# Reshaping a nanobody against a DUF806 family protein

The target is a DUF806 family protein from Lactobacillaceae, possibly a single domain of it.

Target sequence: MNAVQAAQKILIDAQLEIDHVYINIIPKNVQDDSEFTDVLVTDVVESYGNYGSDKSTTLDETIALNIFYGLNTDTNAELLEDAIVSIFEQRGWSCIYSTGYTIDPDTNQLTKIMHFKRTKERG

Starting nanobody, numbered sequentially: QVQLVESGGGLVQAGGSLRLSCAASGSLFRYNSMGWYRQAPGKQRELVATIRSSGSTNYADSVKGRFTISRDNAKNTVYLQMNSLKPEDTAVYYCRHLGGYGYDYGGYWGQGTQVTVSS

Structure prediction before any mutation:
Amino acid sequence: MNAVQAAQKILIDAQLEIDHVYINIIPKNVQDDSEFTDVLVTDVVESYGNYGSDKSTTLDETIALNIFYGLNTDTNAELLEDAIVSIFEQRGWSCIYSTGYTIDPDTNQLTKIMHFKRTKERG
Amino acid sequence: QVQLVESGGGLVQAGGSLRLSCAASGSLFRYNSMGWYRQAPGKQRELVATIRSSGSTNYADSVKGRFTISRDNAKNTVYLQMNSLKPEDTAVYYCRHLGGYGYDYGGYWGQGTQVTVSS
Repeated sequence: MNAVQAAQKILIDAQLEIDHVYINIIPKNVQDDSEFTDVLVTDVVESYGNYGSDKSTTLDETIALNIFYGLNTDTNAELLEDAIVSIFEQRGWSCIYSTGYTIDPDTNQLTKIMHFKRTKERG
Repeated sequence: QVQLVESGGGLVQAGGSLRLSCAASGSLFRYNSMGWYRQAPGKQRELVATIRSSGSTNYADSVKGRFTISRDNAKNTVYLQMNSLKPEDTAVYYCRHLGGYGYDYGGYWGQGTQVTVSS
């Protein structure tokens, strides 16, 4: 299971107040549905490390969660984000970057971006 | 895995009251939406009441004004206060974690708790 698929599974299994979890792209038929709280998971960067005998033995993976809060949601954003950090930490991911809140200019939704990193063995 | 255990059911006369409890295990309780469902013999399971992490509630029309859902995050417990009970409220009652806006994303149903309302 690649990094974005693993992250999607973590989010879905926790049954949080998230309506949809997408990987790589939000489908065109849903892009303007601003009433939903959605998360888009994308890859950010991969880094190979821990070199021995000219070959790396680890892979650092960083993914981004782009959170789009529903326009009329009553979900407490700080509580949801705290839950997300907790469930990812339980699975070996660390939150390494989090934005402040911004407004999506196309939908007017409150948005936030969070980055999570893990290290895994190559092999 | 989170476990949910329903309790508080029993036999009660029409017009009476019962309070159901649902104890949750795990650390995610305060972040989840919770719901109560019921299933009468020979009928499909139906959603009765929901409560979001914010405390916002929603009810099926058949129980509005009679049932109240509440939560106690310190005890990891959700409650269903059932007043003015009617024979048609007779069912097995189940609690569950819900996804956003009260959607059920699947999972196993527990044993539930039986409520029987006699006329």

All structures and effects on binding here are computed predictions, presumably reasonable but never measured.

## 1. What does N32K do in CDR1?

It is predicted to boost binding, and becomes the reference, the best design so far, which the next step builds on and is compared with. Asparagine hydrogen-bonds to the target backbone at A14 and Q15. Lysine keeps the A14 bond and lies against Q15, while binder Y105 gains a bond to target I12's backbone. These gains may outweigh binder L28's lost contact with A14.

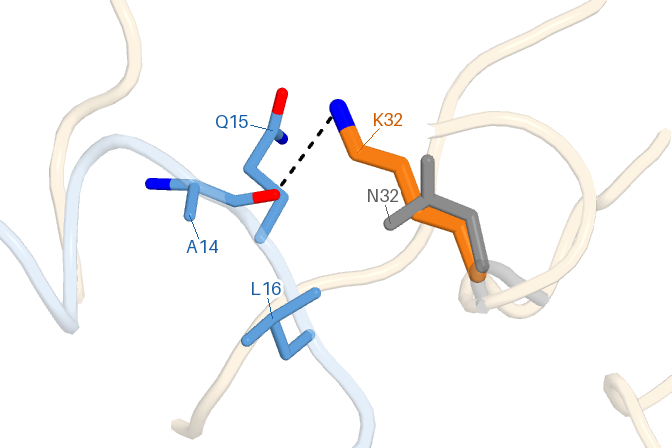
N32K beside target A14, Q15 and L16, with the old side chain gray, the new one orange and the target blue. Only one of the repeated predictions is pictured each time, with dashes for its possible hydrogen bonds; the text goes by what most predictions agree on, which may be fewer bonds.

## 2. How does R30Y+Y105W fare?

The pair ranks lower. In CDR1, tyrosine rests on target L79, which arginine only grazes. In CDR3, tryptophan still meets target I12 and Q15 but loses tyrosine's hydrogen bond to the I12 backbone. Either replacement could be responsible.

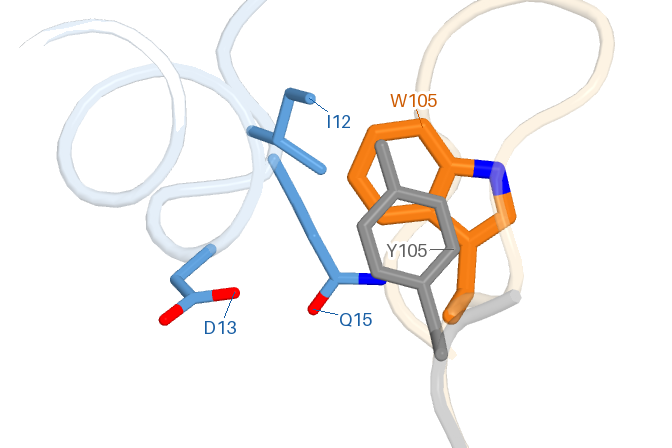
Y105W beside target I12, D13 and Q15.

## 3. What happens with S54K in CDR2?

Predicted binding weakens sharply. Serine sits against target D74 and hydrogen-bonds to it. Lysine might seem a natural partner for aspartate, but this variant cannot be placed reliably, so crowding is only a guess.

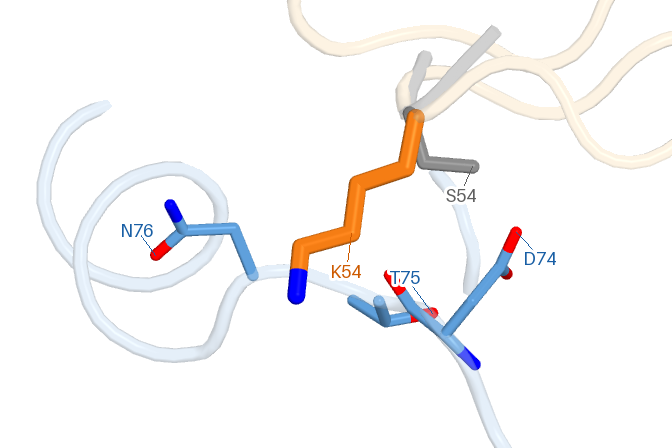
S54K beside target D74, T75 and N76.

## 4. What comes of L98D+Y101T in CDR3?

Together they are predicted to diminish binding. Position 98 has little target contact either way. Tyrosine 101 covers target D19, H20 and F36, whereas threonine hardly reaches D19 and loses the backbone bond to it. The lost coverage may matter, though so may the new negative charge.

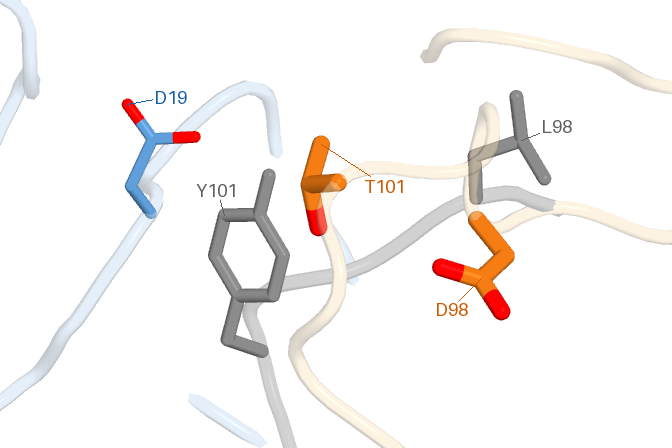
L98D+Y101T near target D19, with the old binder overlaid on the new pose.

## 5. How does CDR1 respond to L28V?

The design ranks far lower. Leucine makes a hydrophobic contact with I87 on a target helix. Valine may be too short to do the same, but there is no trustworthy modelled complex to confirm that.

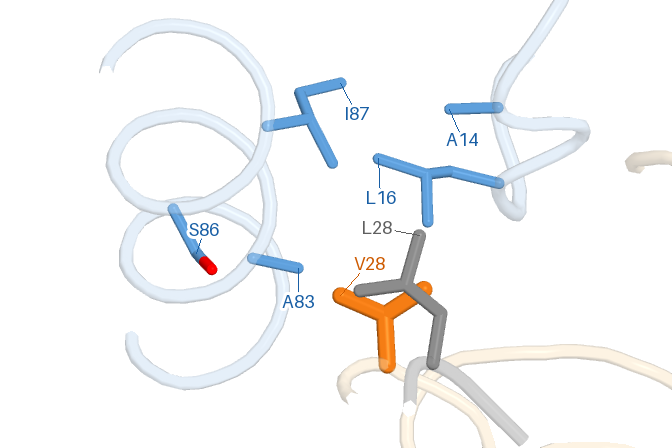
L28V among target A14, L16, A83, S86 and I87.

## 6. Where does S33R+H97Q land?

It ranks far below the reference. In CDR1, arginine touches target E17 without keeping serine's hydrogen bond, and binder R52 loses its links to target D74 and T75. Position 97 in CDR3 just brushes target Q15 in both designs. Bulk at 33 is a plausible cause, though this step does not isolate it.

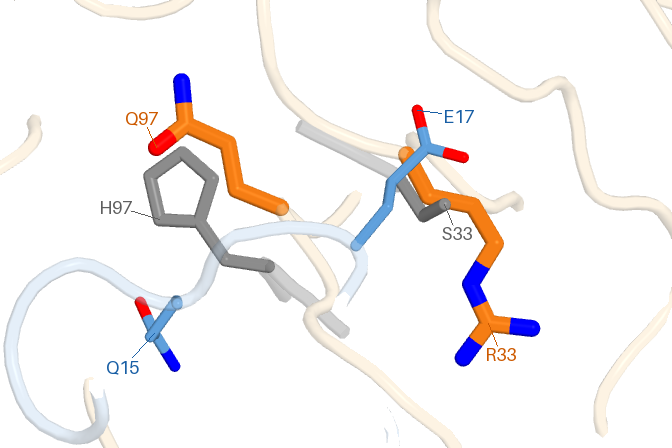
S33R+H97Q beside target Q15 and E17.

## 7. What does G99V change in CDR3?

This variant is predicted to bind more weakly. Valine presses against target Q15, which glycine only skims, but binder Y103 and Y105 lose hydrogen bonds to the target backbone. A branched side chain may shift the loop.

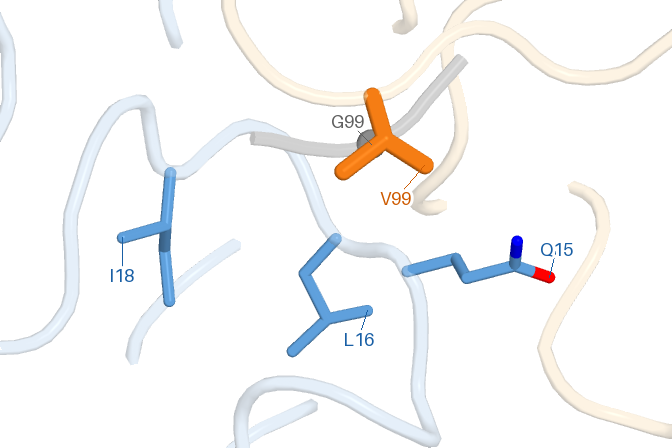
G99V beside target Q15, L16 and I18.

## 8. What is the effect of D104N?

The ranking is essentially unchanged, and the reference stays. Neither residue at this CDR3 position makes lasting contact with the target, which probably explains why the charge matters so little.

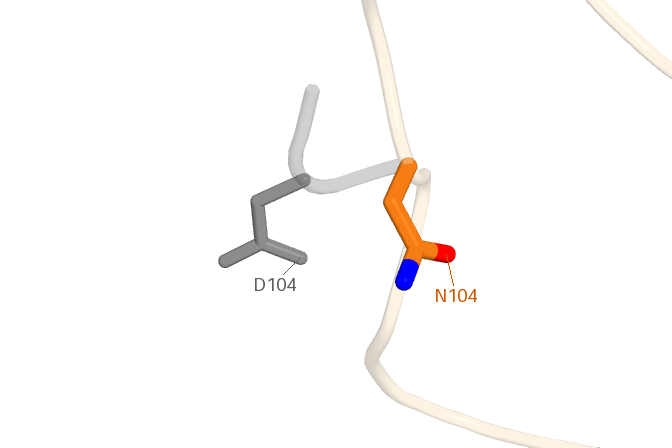
D104N, with the old binder overlaid on the new pose and no target residue close enough to draw.

## 9. How does R52Y play out in CDR2?

It is predicted to diminish binding greatly. Arginine forms salt bridges with target E17 and D74 and a hydrogen bond with T75. Tyrosine touches both acids but has no charge to offer them. Binder S54 and S56 also lose their bonds to the D74 side chain.

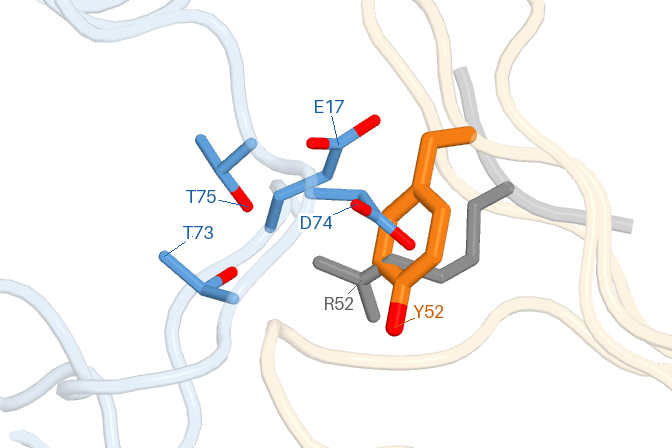
R52Y beside target E17, T73, D74 and T75.

## 10. What does S33G+Y101S do?

It ranks about level and is not kept. Glycine bonds to target E17 through its backbone, while serine 101 hydrogen-bonds to target D19 and still touches F36. New backbone bonds from binder G100 may offset the contacts CDR2 loses with target D74.

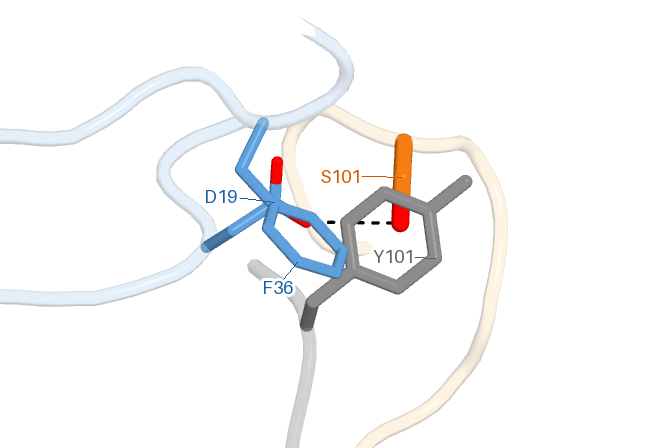
Y101S near target D19 and F36, with the old binder overlaid on the new pose.

## 11. How does R52H compare?

Histidine ranks far lower. It rests against target D74, but both salt bridges and the bond to target T75 disappear. Since histidine is mostly neutral, this and the tyrosine result suggest that the acidic patch favors a long, positive side chain.

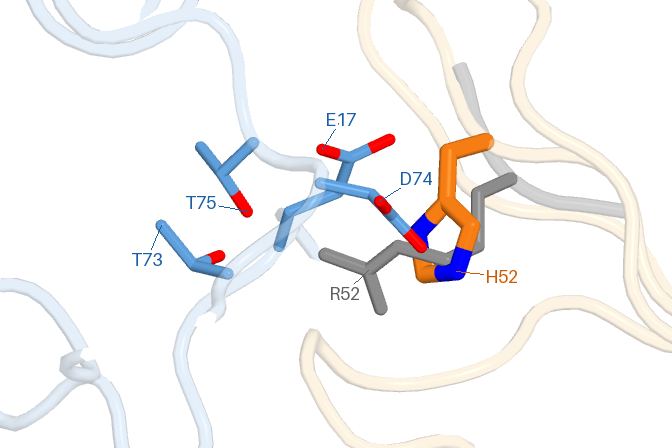
R52H beside target E17, T73, D74 and T75.

## 12. What follows from K32Q+G99A?

The design is predicted to bind more tightly and becomes the reference. Glutamine keeps the bond to target A14's backbone, and alanine adds contact with target D19. Binder L28 and Y31 settle against target A14 and D82, although binder R52 lets go of target E17 and T75. Alanine may fit where valine is too bulky, but neither replacement can take the credit alone.

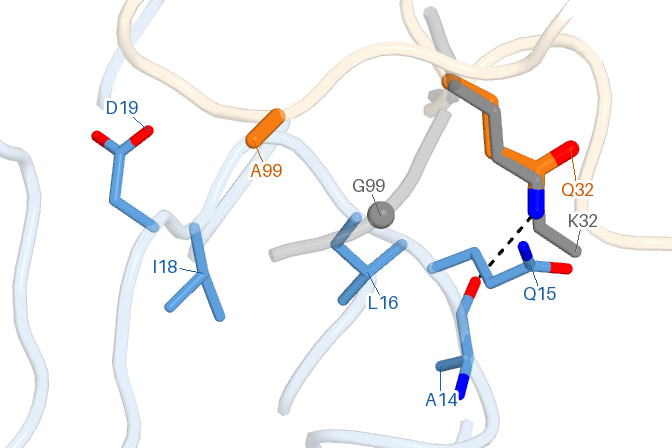
K32Q+G99A beside target A14, Q15, L16, I18 and D19.

## 13. What happens with S33I?

Binding is predicted to be much weaker. Isoleucine still touches target E17, but puts a larger, nonpolar group where serine's hydroxyl bonds to the acid. Binder G100 and Y105 also lose hydrogen bonds, suggesting that the disturbance spreads to CDR3.

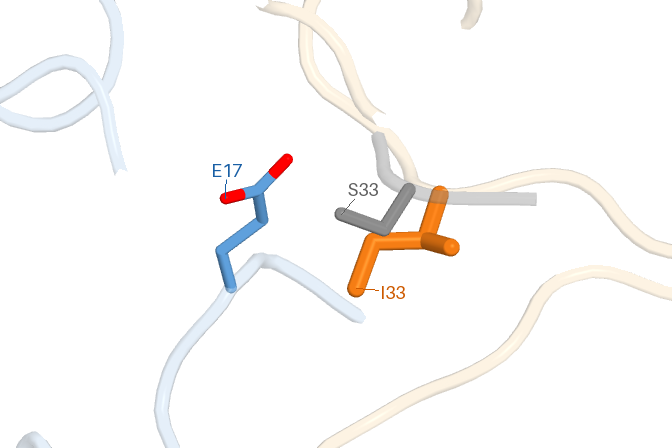
S33I beside target E17.

## 14. How does CDR3 respond to Y101K?

The variant ranks higher and takes over as the reference. Lysine preserves the backbone bond to target D19 and the contacts with E35 and F36, and adds a salt bridge to E35. Its hydrocarbon stem apparently stands in for the ring, while its charged tip suits the acidic surroundings.

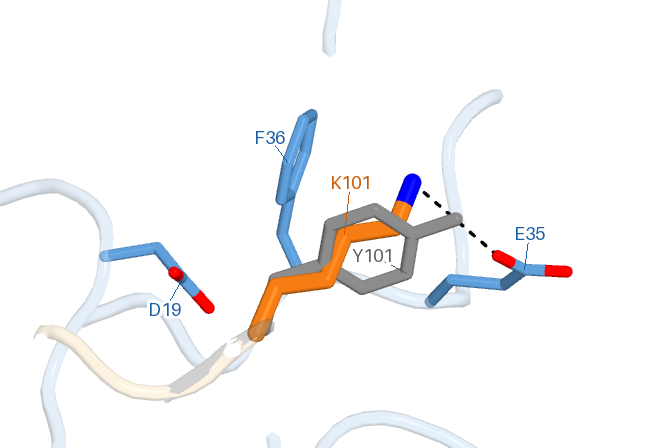
Y101K beside target D19, E35 and F36.

## 15. Where does S33N land?

It ranks far lower, and its placement on the target is too uncertain to interpret. Asparagine could in principle bond to target E17 as serine does. Taken with the glycine, isoleucine and arginine variants, this suggests that position 33 needs to be small.

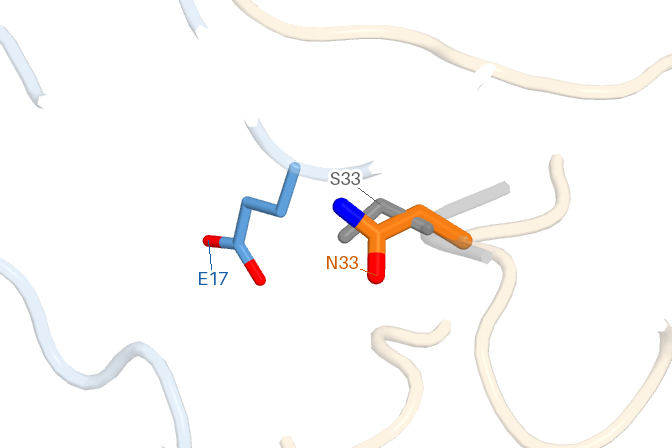
S33N beside target E17.

## 16. What comes of L28I+K101R?

The pair is predicted to diminish binding sharply. Isoleucine retains leucine's contacts with target A14 and I87. Arginine moves the salt bridge from target E35 to D19, while binder A99 loses contact with D19 and binder H97 its bond to target Q15. That rearrangement may be costly, but the two replacements cannot be separated.

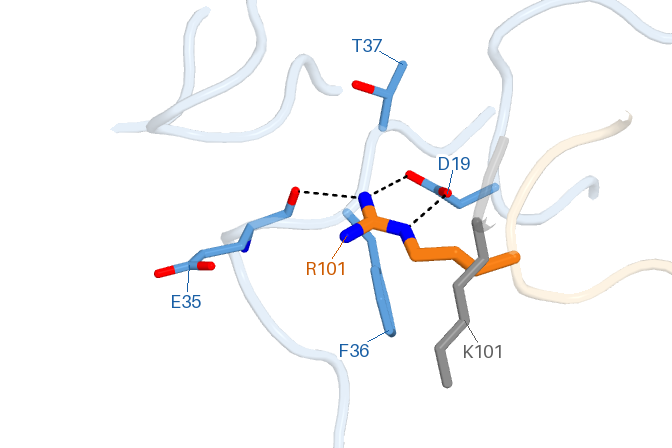
K101R near target D19, E35, F36 and T37, with the old binder overlaid on the new pose.

## 17. What does S53T change in CDR2?

Predicted binding holds about steady, so serine stays. Threonine keeps the backbone and side-chain bonds to target E17 and nestles against E17 and L79. Binder S33 loses its own bond to E17, perhaps cancelling the gain.

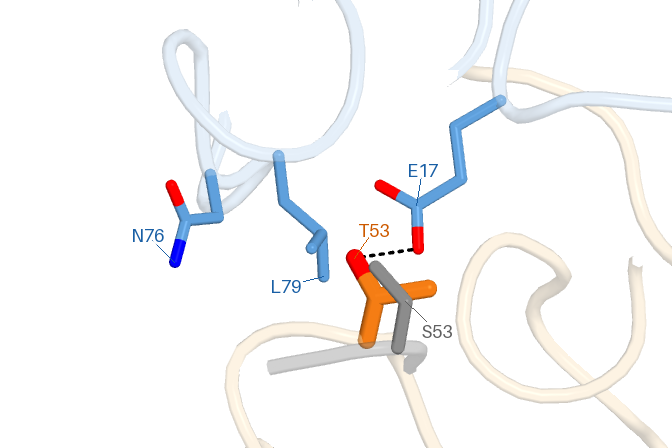
S53T beside target E17, N76 and L79.

## 18. How does Q32W fare?

It is predicted to bind far more weakly. Tryptophan keeps the bond to target A14's backbone, while binder A99 loses contact with target D19. The ring may be too bulky, but the contacts do not explain so large a drop.

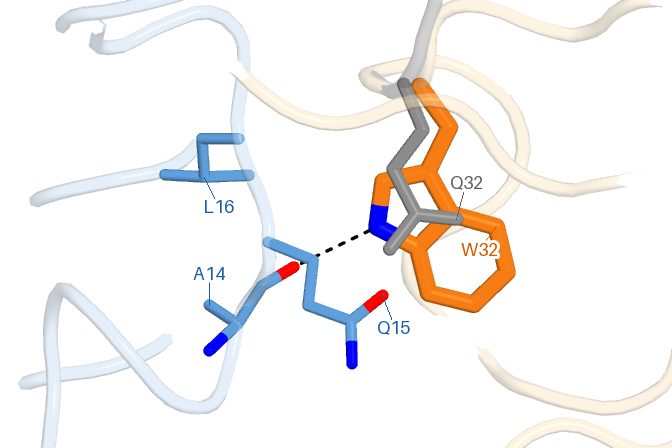
Q32W beside target A14, Q15 and L16.

## The resulting design

The best design, from step 14, carries N32Q+G99A+Y101K and ranks far higher than the start, with a confidently predicted interface.

Final sequence: QVQLVESGGGLVQAGGSLRLSCAASGSLFRYQSMGWYRQAPGKQRELVATIRSSGSTNYADSVKGRFTISRDNAKNTVYLQMNSLKPEDTAVYYCRHLAGKGYDYGGYWGQGTQVTVSS

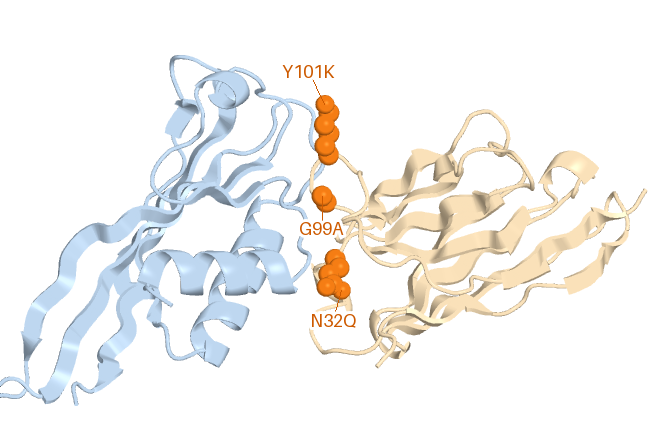
The final complex, with the target pale blue, the binder pale orange and side chains that differ from the start as orange spheres.

## What this target wants from a binder

Against the target's helices, the predictions favor keeping CDR1's hydrophobic and charged contacts. Binder L28 meets target A14 and I87, binder Y31 covers target L79, D82 and A83, and binder R30 pairs with D82.

At the target's acidic loops, they favor well-placed positive charges supported by small hydrogen-bonding residues. Binder R52 and K101 pair with target D74 and E35, respectively. Binder S33 and S53 bond to target E17, with threonine tolerated at 53, and binder S56 bonds to D74.

Along target A14 to D19, they favor hydrogen bonds to the backbone, supplied by binder Q32 and Y105, and a small residue such as alanine at binder position 99.

The predictions argue against enlarging binder S33, putting lysine at 54, shortening L28, trading R52 for an aromatic ring, or placing tryptophan at 32 or valine at 99. Even on this acidic surface, a positive charge appears to help only where its side chain fits.